The starting design is a helical minibinder of 92 residues, modelled against the F5/8 type C domain of mouse EGF-like repeat and discoidin I-like domain-containing protein 3.

Target sequence: CSGPLGIEGGIISNQQITASSTHRALFGLQKWYPYYARLNKKGLINAWTAAENDRWPWIQINLQRKMRVTGVITQGAKRIGSPEYIKSYKIAYSNDGKTWAMYKVKGTNEEMVFRGNVDNNTPYANSFTPPIKAQYVRLYPQICRRHCTLRMELLGC

Starting design: SLEVTEHDLNASDSSIREARRFLISYSRQLAKLKAPEARRIRRQMLILLRKLPGFKRMSREERVRYIRAFDRTASRLHKFLEELAAQKAANQ

In silico complex, binder last:
């Protein structure tokens, strides 16, 4: 139960991927939409970037049914020549998109802060032990290099 | 779409640095190409680059005109680069 859930491959559609904000670059010419946050996406505009004025950035995957989510892979991007990535993040999950639980450090009430990326291109994986059983997964960037820019994949079954 | 928002008109220093990086990088790439279209696009990009330091001192109307000229030039560049990439793929 560790295979890709389909962000990279496109099984998860654009409308299933939403975010708190979308960064508008080059005077609005480039919009770094959440549905571009696909692992190894190529091209000129190849990732999600949160808006600069977004005080509580998040990206959300609606899996459309309860699934067993066992991990996440995160990746940065080079945005207009600038390496950008998420250094650490928290994970939340929900079954209805309204009531959210934060993923906790095992045996505590402490919200887990996952170590993220250290460059703009190398993917980095984290495991959920125990797994998440939910329909909705959110990623809340905590520390970012320049901008909160992300490509990702979810693992599970 | 060509929706110019108040956020775009009140561009941050970071946004202006991004625009500058874009203009410099592609002007250098275009300078290596012999195509007449590359020279025409590069000329427009250099005009935009020359004016960019004064962007925050422009009137609102002037900033709208600048952004629209930037959009036209960048769109022309992207179309040209797509055509160039398609030509290279066809030659393989």

The binder sits mainly on target loops. Its D8, A11, A19, F55, Y66, I67 and F70 surround target F27. Helix 2 lies against target L26 and I80, while helix 4 reaches target L26, L29 and L44. Binder D8 and E18 form salt bridges with target R24 and R79, respectively. All structures and outcomes here are computed predictions, untested by experiment.

## Mutant 1

S25Y changes a helix 2 serine with no lasting target contact, and A74Y a helix 4 alanine that grazes target L29. Is this mutant predicted to hold the target any differently?

Result: Yes, it is predicted to hold far better, and it becomes the working design. Binder Y25 rests against target I80 and G81. Binder Y74 meets target L26, L29, Q30 and L44, hydrogen bonding to Q30. The rings probably fill space the small residues leave empty, though their contributions cannot be separated.

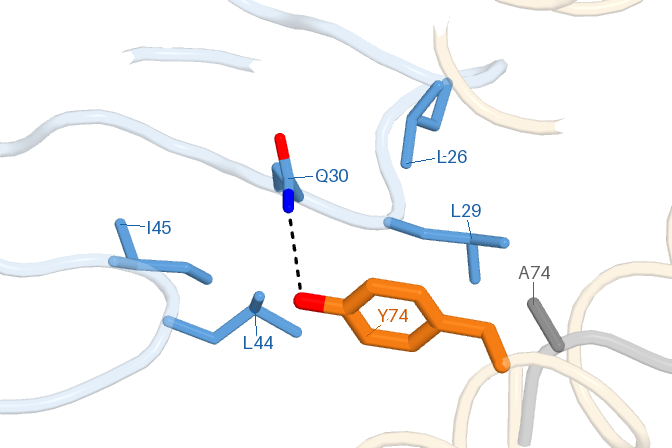
A74Y beside target L26, L29, Q30, L44 and I45, with the old side chain gray, the new one orange and target residues blue. Each close-up shows one of several predicted models, with close polar atoms joined by dashes; the text follows the consensus of the predictions, so the two can differ.

## Mutant 2

Binder H7 in helix 1 brushes target R24, and binder Y66 in helix 4 leans on target F27. Briefly, what do H7E and Y66F do for binding?

Result: Essentially no effect is predicted. Binder E7 remains marginal, F66 keeps the ring contact, and L81 settles against target L44. The tyrosine hydroxyl seems dispensable.

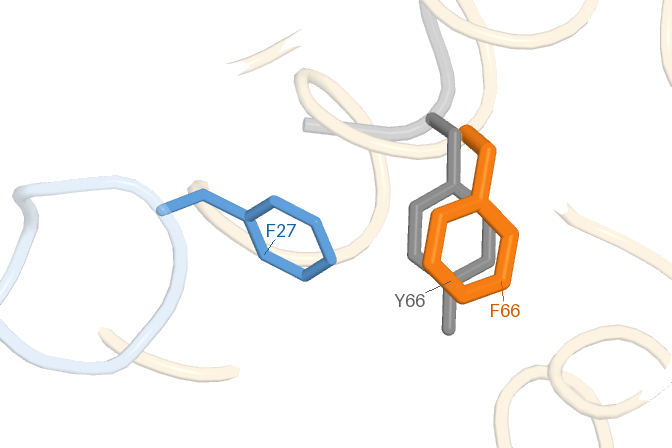
Y66F beside target F27.

## Mutant 3

L2W enlarges a binder loop residue touching target L29. Would ordering it give a better binder?

Result: No, an equivalent one is expected. Tryptophan meets the same leucine, so the added bulk apparently offers little.

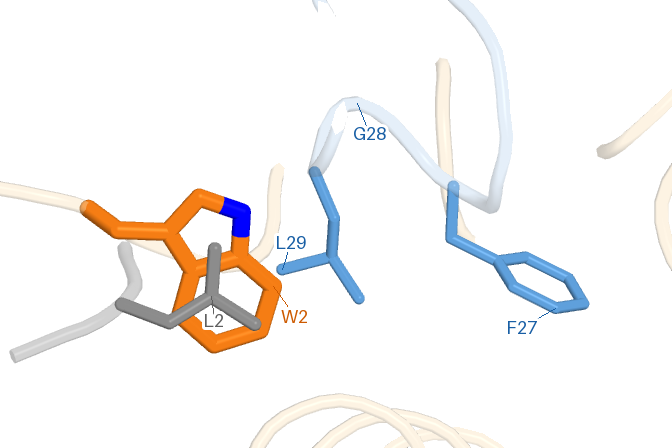
L2W with target F27, G28 and L29.

## Mutant 4

Binder R21 in helix 2 lies against target I80. In helix 4, H78 contacts target L44 and L81 skims it. Is R21N with H78T and L81I worth pursuing?

Result: No, predicted binding is slightly worse. Binder T78 and I81 contact target L44, but Y74 loses it, and N21 hardly reaches target I80. Either loss could explain the dip.

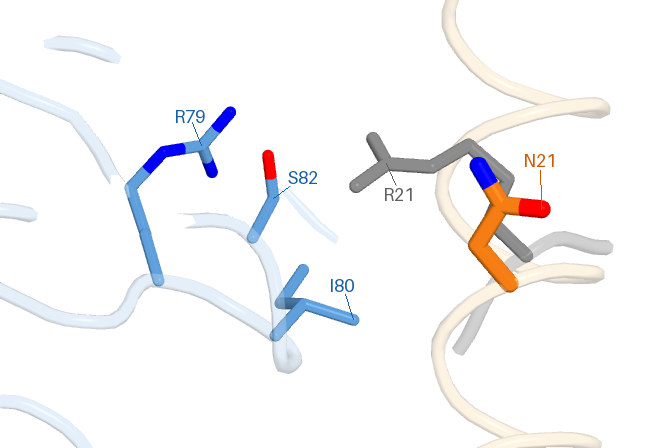
R21N with target R79, I80 and S82.

## Mutant 5

Binder A19 in helix 2 and Y66 both touch target F27, while D71 in helix 4 touches target L29. Do A19M, Y66V and D71F alter the hold?

Result: Not really; the modelled hold is much as before. Binder M19, F71 and S15 contact target F27 as V66 lets go. Several polar links disappear, including binder D8's salt bridge, so gains and losses may cancel.

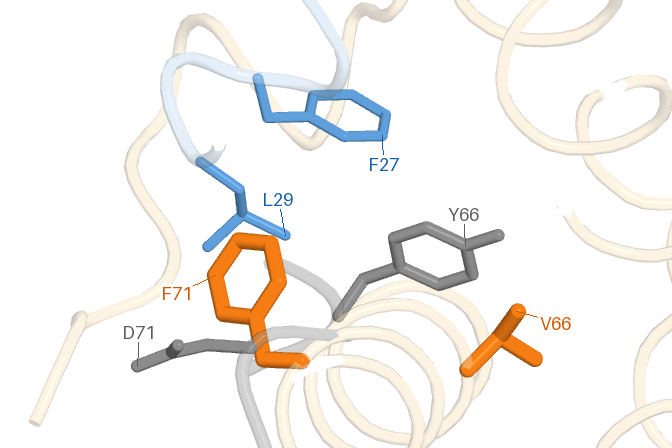
D71F and Y66V with target F27 and L29.

## Mutant 6

S12P changes a binder loop residue with no regular target partner, and A19D changes the alanine against target F27. What happens to binding?

Result: The prediction is about level. Binder P12 stays clear and D19 still meets target F27, though a few contacts elsewhere lapse. A charge beside an aromatic ring might seem costly, and the contacts do not explain this tolerance.

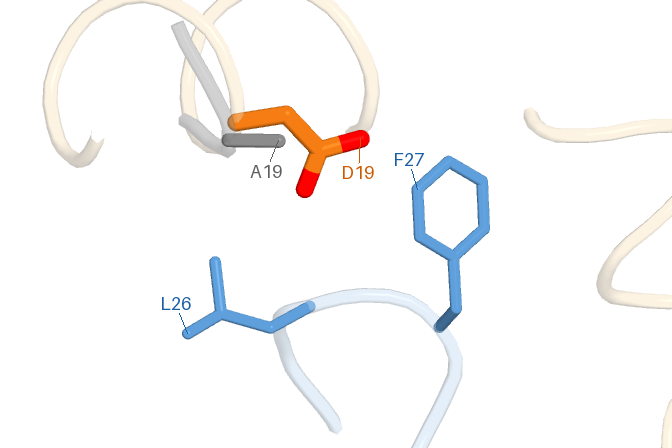
A19D with target L26 and F27.

## Mutant 7

Y66F, H78V and L81R alter helix 4, where Y66 meets target F27, and H78 and, faintly, L81 meet target L44. Would this give a better binder?

Result: No, a comparable one is predicted. Binder F66 keeps its contact, and R21 hydrogen bonds to the target backbone. Binder R81 reaches target L44 as V78 recedes, perhaps compensating.

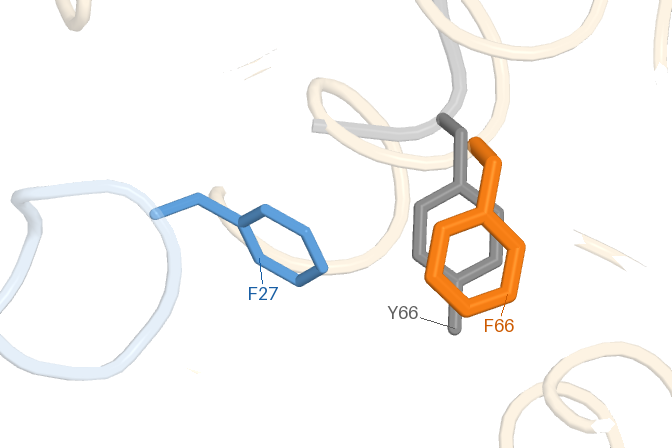
Y66F next to target F27.

## Mutant 8

Binder R21 and Y25 both rest on target I80, with Y25 also covering target G81. Is R21I with Y25F worth pursuing?

Result: No, it is predicted to bind far worse. Both new side chains only skim their partners. Binder E18 also loses target I80, while binder Y26 and Y74 lose target L44. The pair seems to loosen both helices' fit, but neither substitution can be blamed alone.

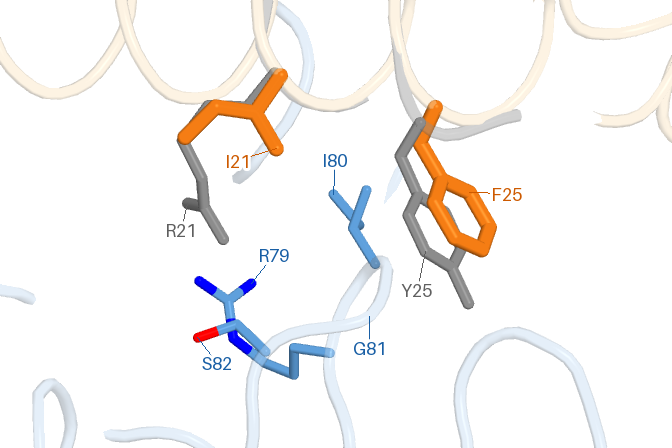
R21I and Y25F with target R79, I80, G81 and S82.

## Mutant 9

F55L replaces a binder loop ring that touches target F27. Does the binder hold on any differently?

Result: Not appreciably, in the prediction. Leucine keeps the contact, although binder Y66 loses target F27 and binder Y74 loses target L29. A smaller hydrophobic side chain appears sufficient here.

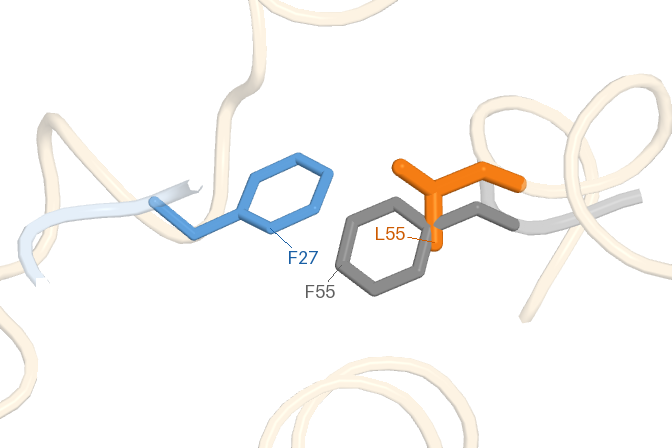
F55L beside target F27.

## Mutant 10

Binder loop residue A11 touches target F27. In helix 4, F70 spans target L26, F27 and L29, and D71 meets that same L29. How do A11L, F70E and D71F affect binding?

Result: They greatly impair predicted binding. Binder L11 and F71 keep their partners, but E70 retains only target F27, and binder Y74 loses its hydrogen bond. Because D71F is tolerated in mutant 5, the likeliest cause is trading the F70 ring for a charge amid hydrophobic residues, though this is not isolated.

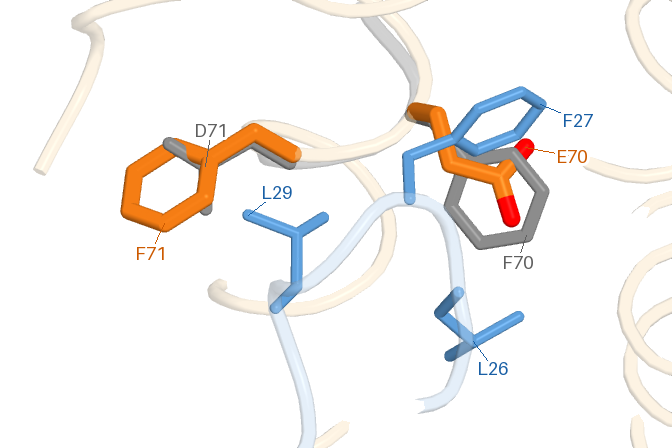
F70E and D71F with target L26, F27 and L29.

## Mutant 11

L2D replaces the leucine against target L29, and H7E the histidine grazing target R24. Would ordering this pair give a better binder?

Result: No, the computed binding is about equal. Binder D2 leaves the target, while E7 forms a salt bridge with target R24. These changes may offset each other, or both may matter little.

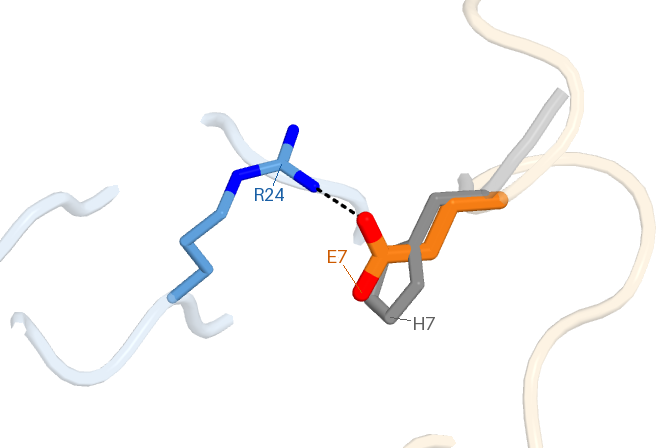
H7E beside target R24.

## Mutant 12

R21E reverses the charge of the binder arginine lying on target I80. Is it worth pursuing?

Result: No, it is expected to bind slightly worse. The glutamate gains a salt bridge with target R146 but gives up target I80. Arginine's reach along that loop seems worth more than the new charge pair.

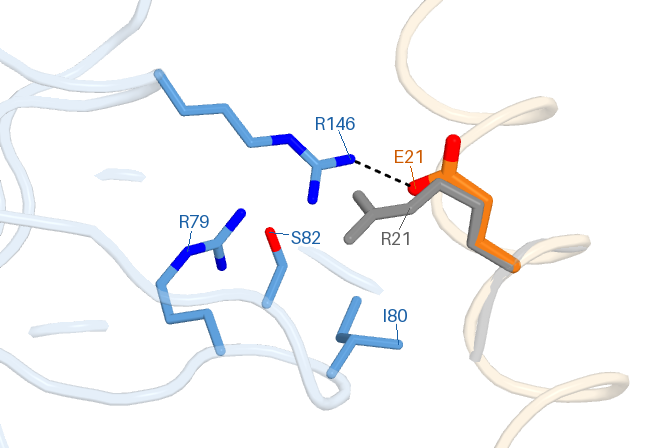
R21E with target R79, I80, S82 and R146.

## Mutant 13

Binder L2 contacts target L29, while binder H7 and L81 brush target R24 and L44, respectively. Do L2N, H7Q and L81R change the hold?

Result: Yes, the predicted hold weakens. Binder N2 loses contact, yet Q7 hydrogen bonds to target R24, and binder R81 and L77 meet target L44. The contacts do not explain the decline, since mutant 11 loses the same position 2 contact without penalty.

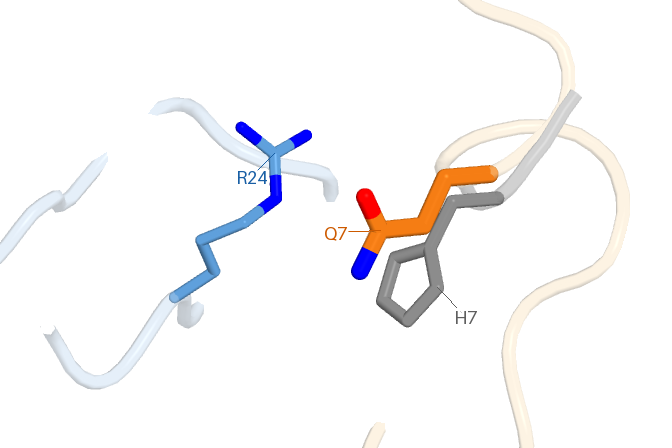
H7Q beside target R24.

## Mutant 14

H7Q again changes the histidine near target R24, now with I16L at a helix 2 position lacking a stable target contact. What is the effect on binding?

Result: Predicted binding improves slightly, and both substitutions enter the working design. Binder Q7 lies along target R24 and hydrogen bonds to it, while binder L16 joins the cluster around target F27. Either the polar link or the added hydrophobic cover could help.

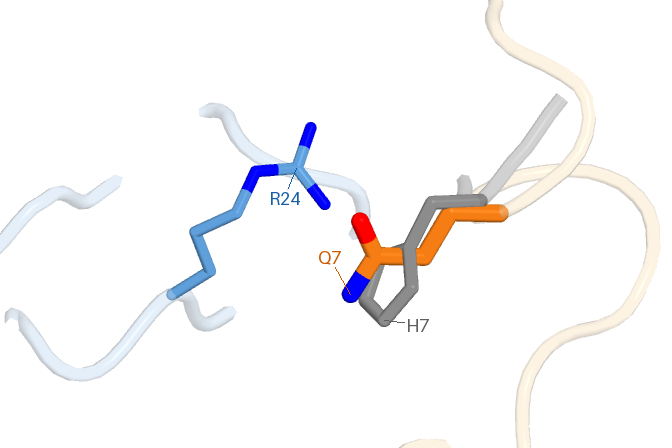
H7Q with target R24.

## Mutant 15

Binder S14 in helix 2 hydrogen bonds to target E52. In helix 4, H78 touches target L44 and L84 has no consistent partner. Would S14H, H78M and L84R make a better binder?

Result: No, an equivalent one is predicted. Binder H14 bonds to target E52 and H147, and binder R84 stays clear. Binder M78 keeps target L44, but Y26 and Y74 lose it, possibly cancelling the polar gain.

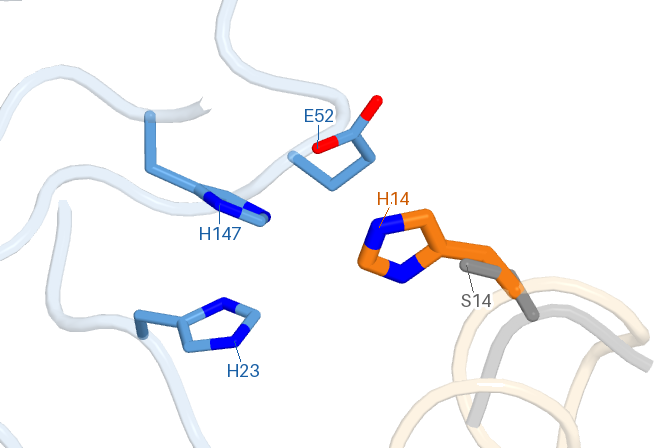
S14H with target H23, E52 and H147.

## Mutant 16

In binder helix 4, D71 meets target L29, H78 meets target L44, and K79 makes no lasting contact. Is D71K with H78V and K79R worth pursuing?

Result: Yes, it is predicted to bind better, and all three join the working design. Binder K71 lies across target F27 and L29 and hydrogen bonds to the F27 backbone. Binder V78 only grazes target L44, binder R79 stays free, and R21 bonds to the backbone of target R79 and I80. Lysine's long chain and donor tip plausibly help, since H78V and those R21 bonds also occur in mutant 7 without benefit, but no mutant isolates it.

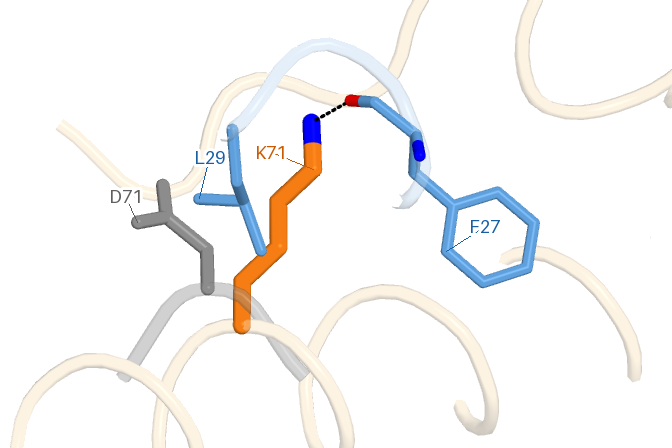
D71K with target F27 and L29.

## Mutant 17

Q44R in binder helix 3 and Q87E in helix 4 replace glutamines with no persistent target contact. Does the hold change?

Result: Not really, as modelled. Neither new side chain engages the target, which probably explains the indifference.

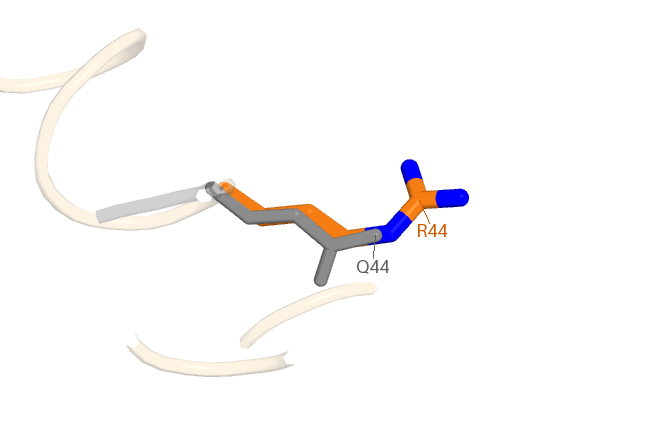
Q44R, with no target residue near enough to draw.

## Mutant 18

L77F replaces a helix 4 leucine that does not reliably reach the target. Would ordering it give a better binder?

Result: Yes, a slightly better one is predicted, and the substitution is kept. Binder F77 and L81 now rest on target L44, and binder R21 adds target S82. The larger ring probably closes a gap.

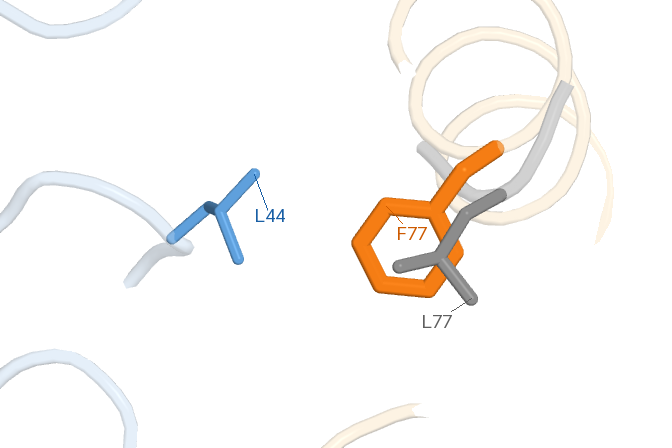
L77F beside target L44.

## What the predictions favor

The best design overall is mutant 18, carrying H7Q, I16L, S25Y, D71K, A74Y, L77F, H78V and K79R. It is predicted to bind far better than the start, with a confidently modelled interface.

Final design: SLEVTEQDLNASDSSLREARRFLIYYSRQLAKLKAPEARRIRRQMLILLRKLPGFKRMSREERVRYIRAFKRTYSRFVRFLEELAAQKAANQ

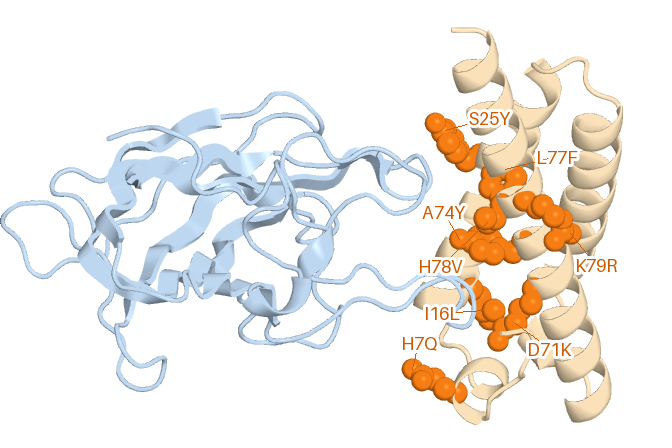
The final complex, with the target pale blue, the binder pale orange and side chains that differ from the start as orange spheres.

The predictions favor hydrophobic cover over target L26, F27, L29 and L44. Binder F22, F70 and Y74 supply central rings, supported by L16, Y26, F55, I67, F77 and L81. Side chains that combine nonpolar surface with a hydrogen bond appear well suited: tyrosine at binder position 74 for target Q30, and lysine at 71 for the target F27 backbone.

Along target R79 to S82, the favored arrangement is arginine at binder position 21 with tyrosine at 25. Binder Q7, D8, S14 and E18 provide polar partners for target R24, E52 and R79, although an extra salt bridge or hydrogen bond does not reliably improve predicted binding.

The predictions argue against shortening binder R21 or reversing its charge, and most strongly against R21I paired with Y25F and the combination that puts an acid in place of F70. Binder positions 19, 55 and 66 tolerate the replacements tried, and changes confined to residues away from the target offer no predicted gain.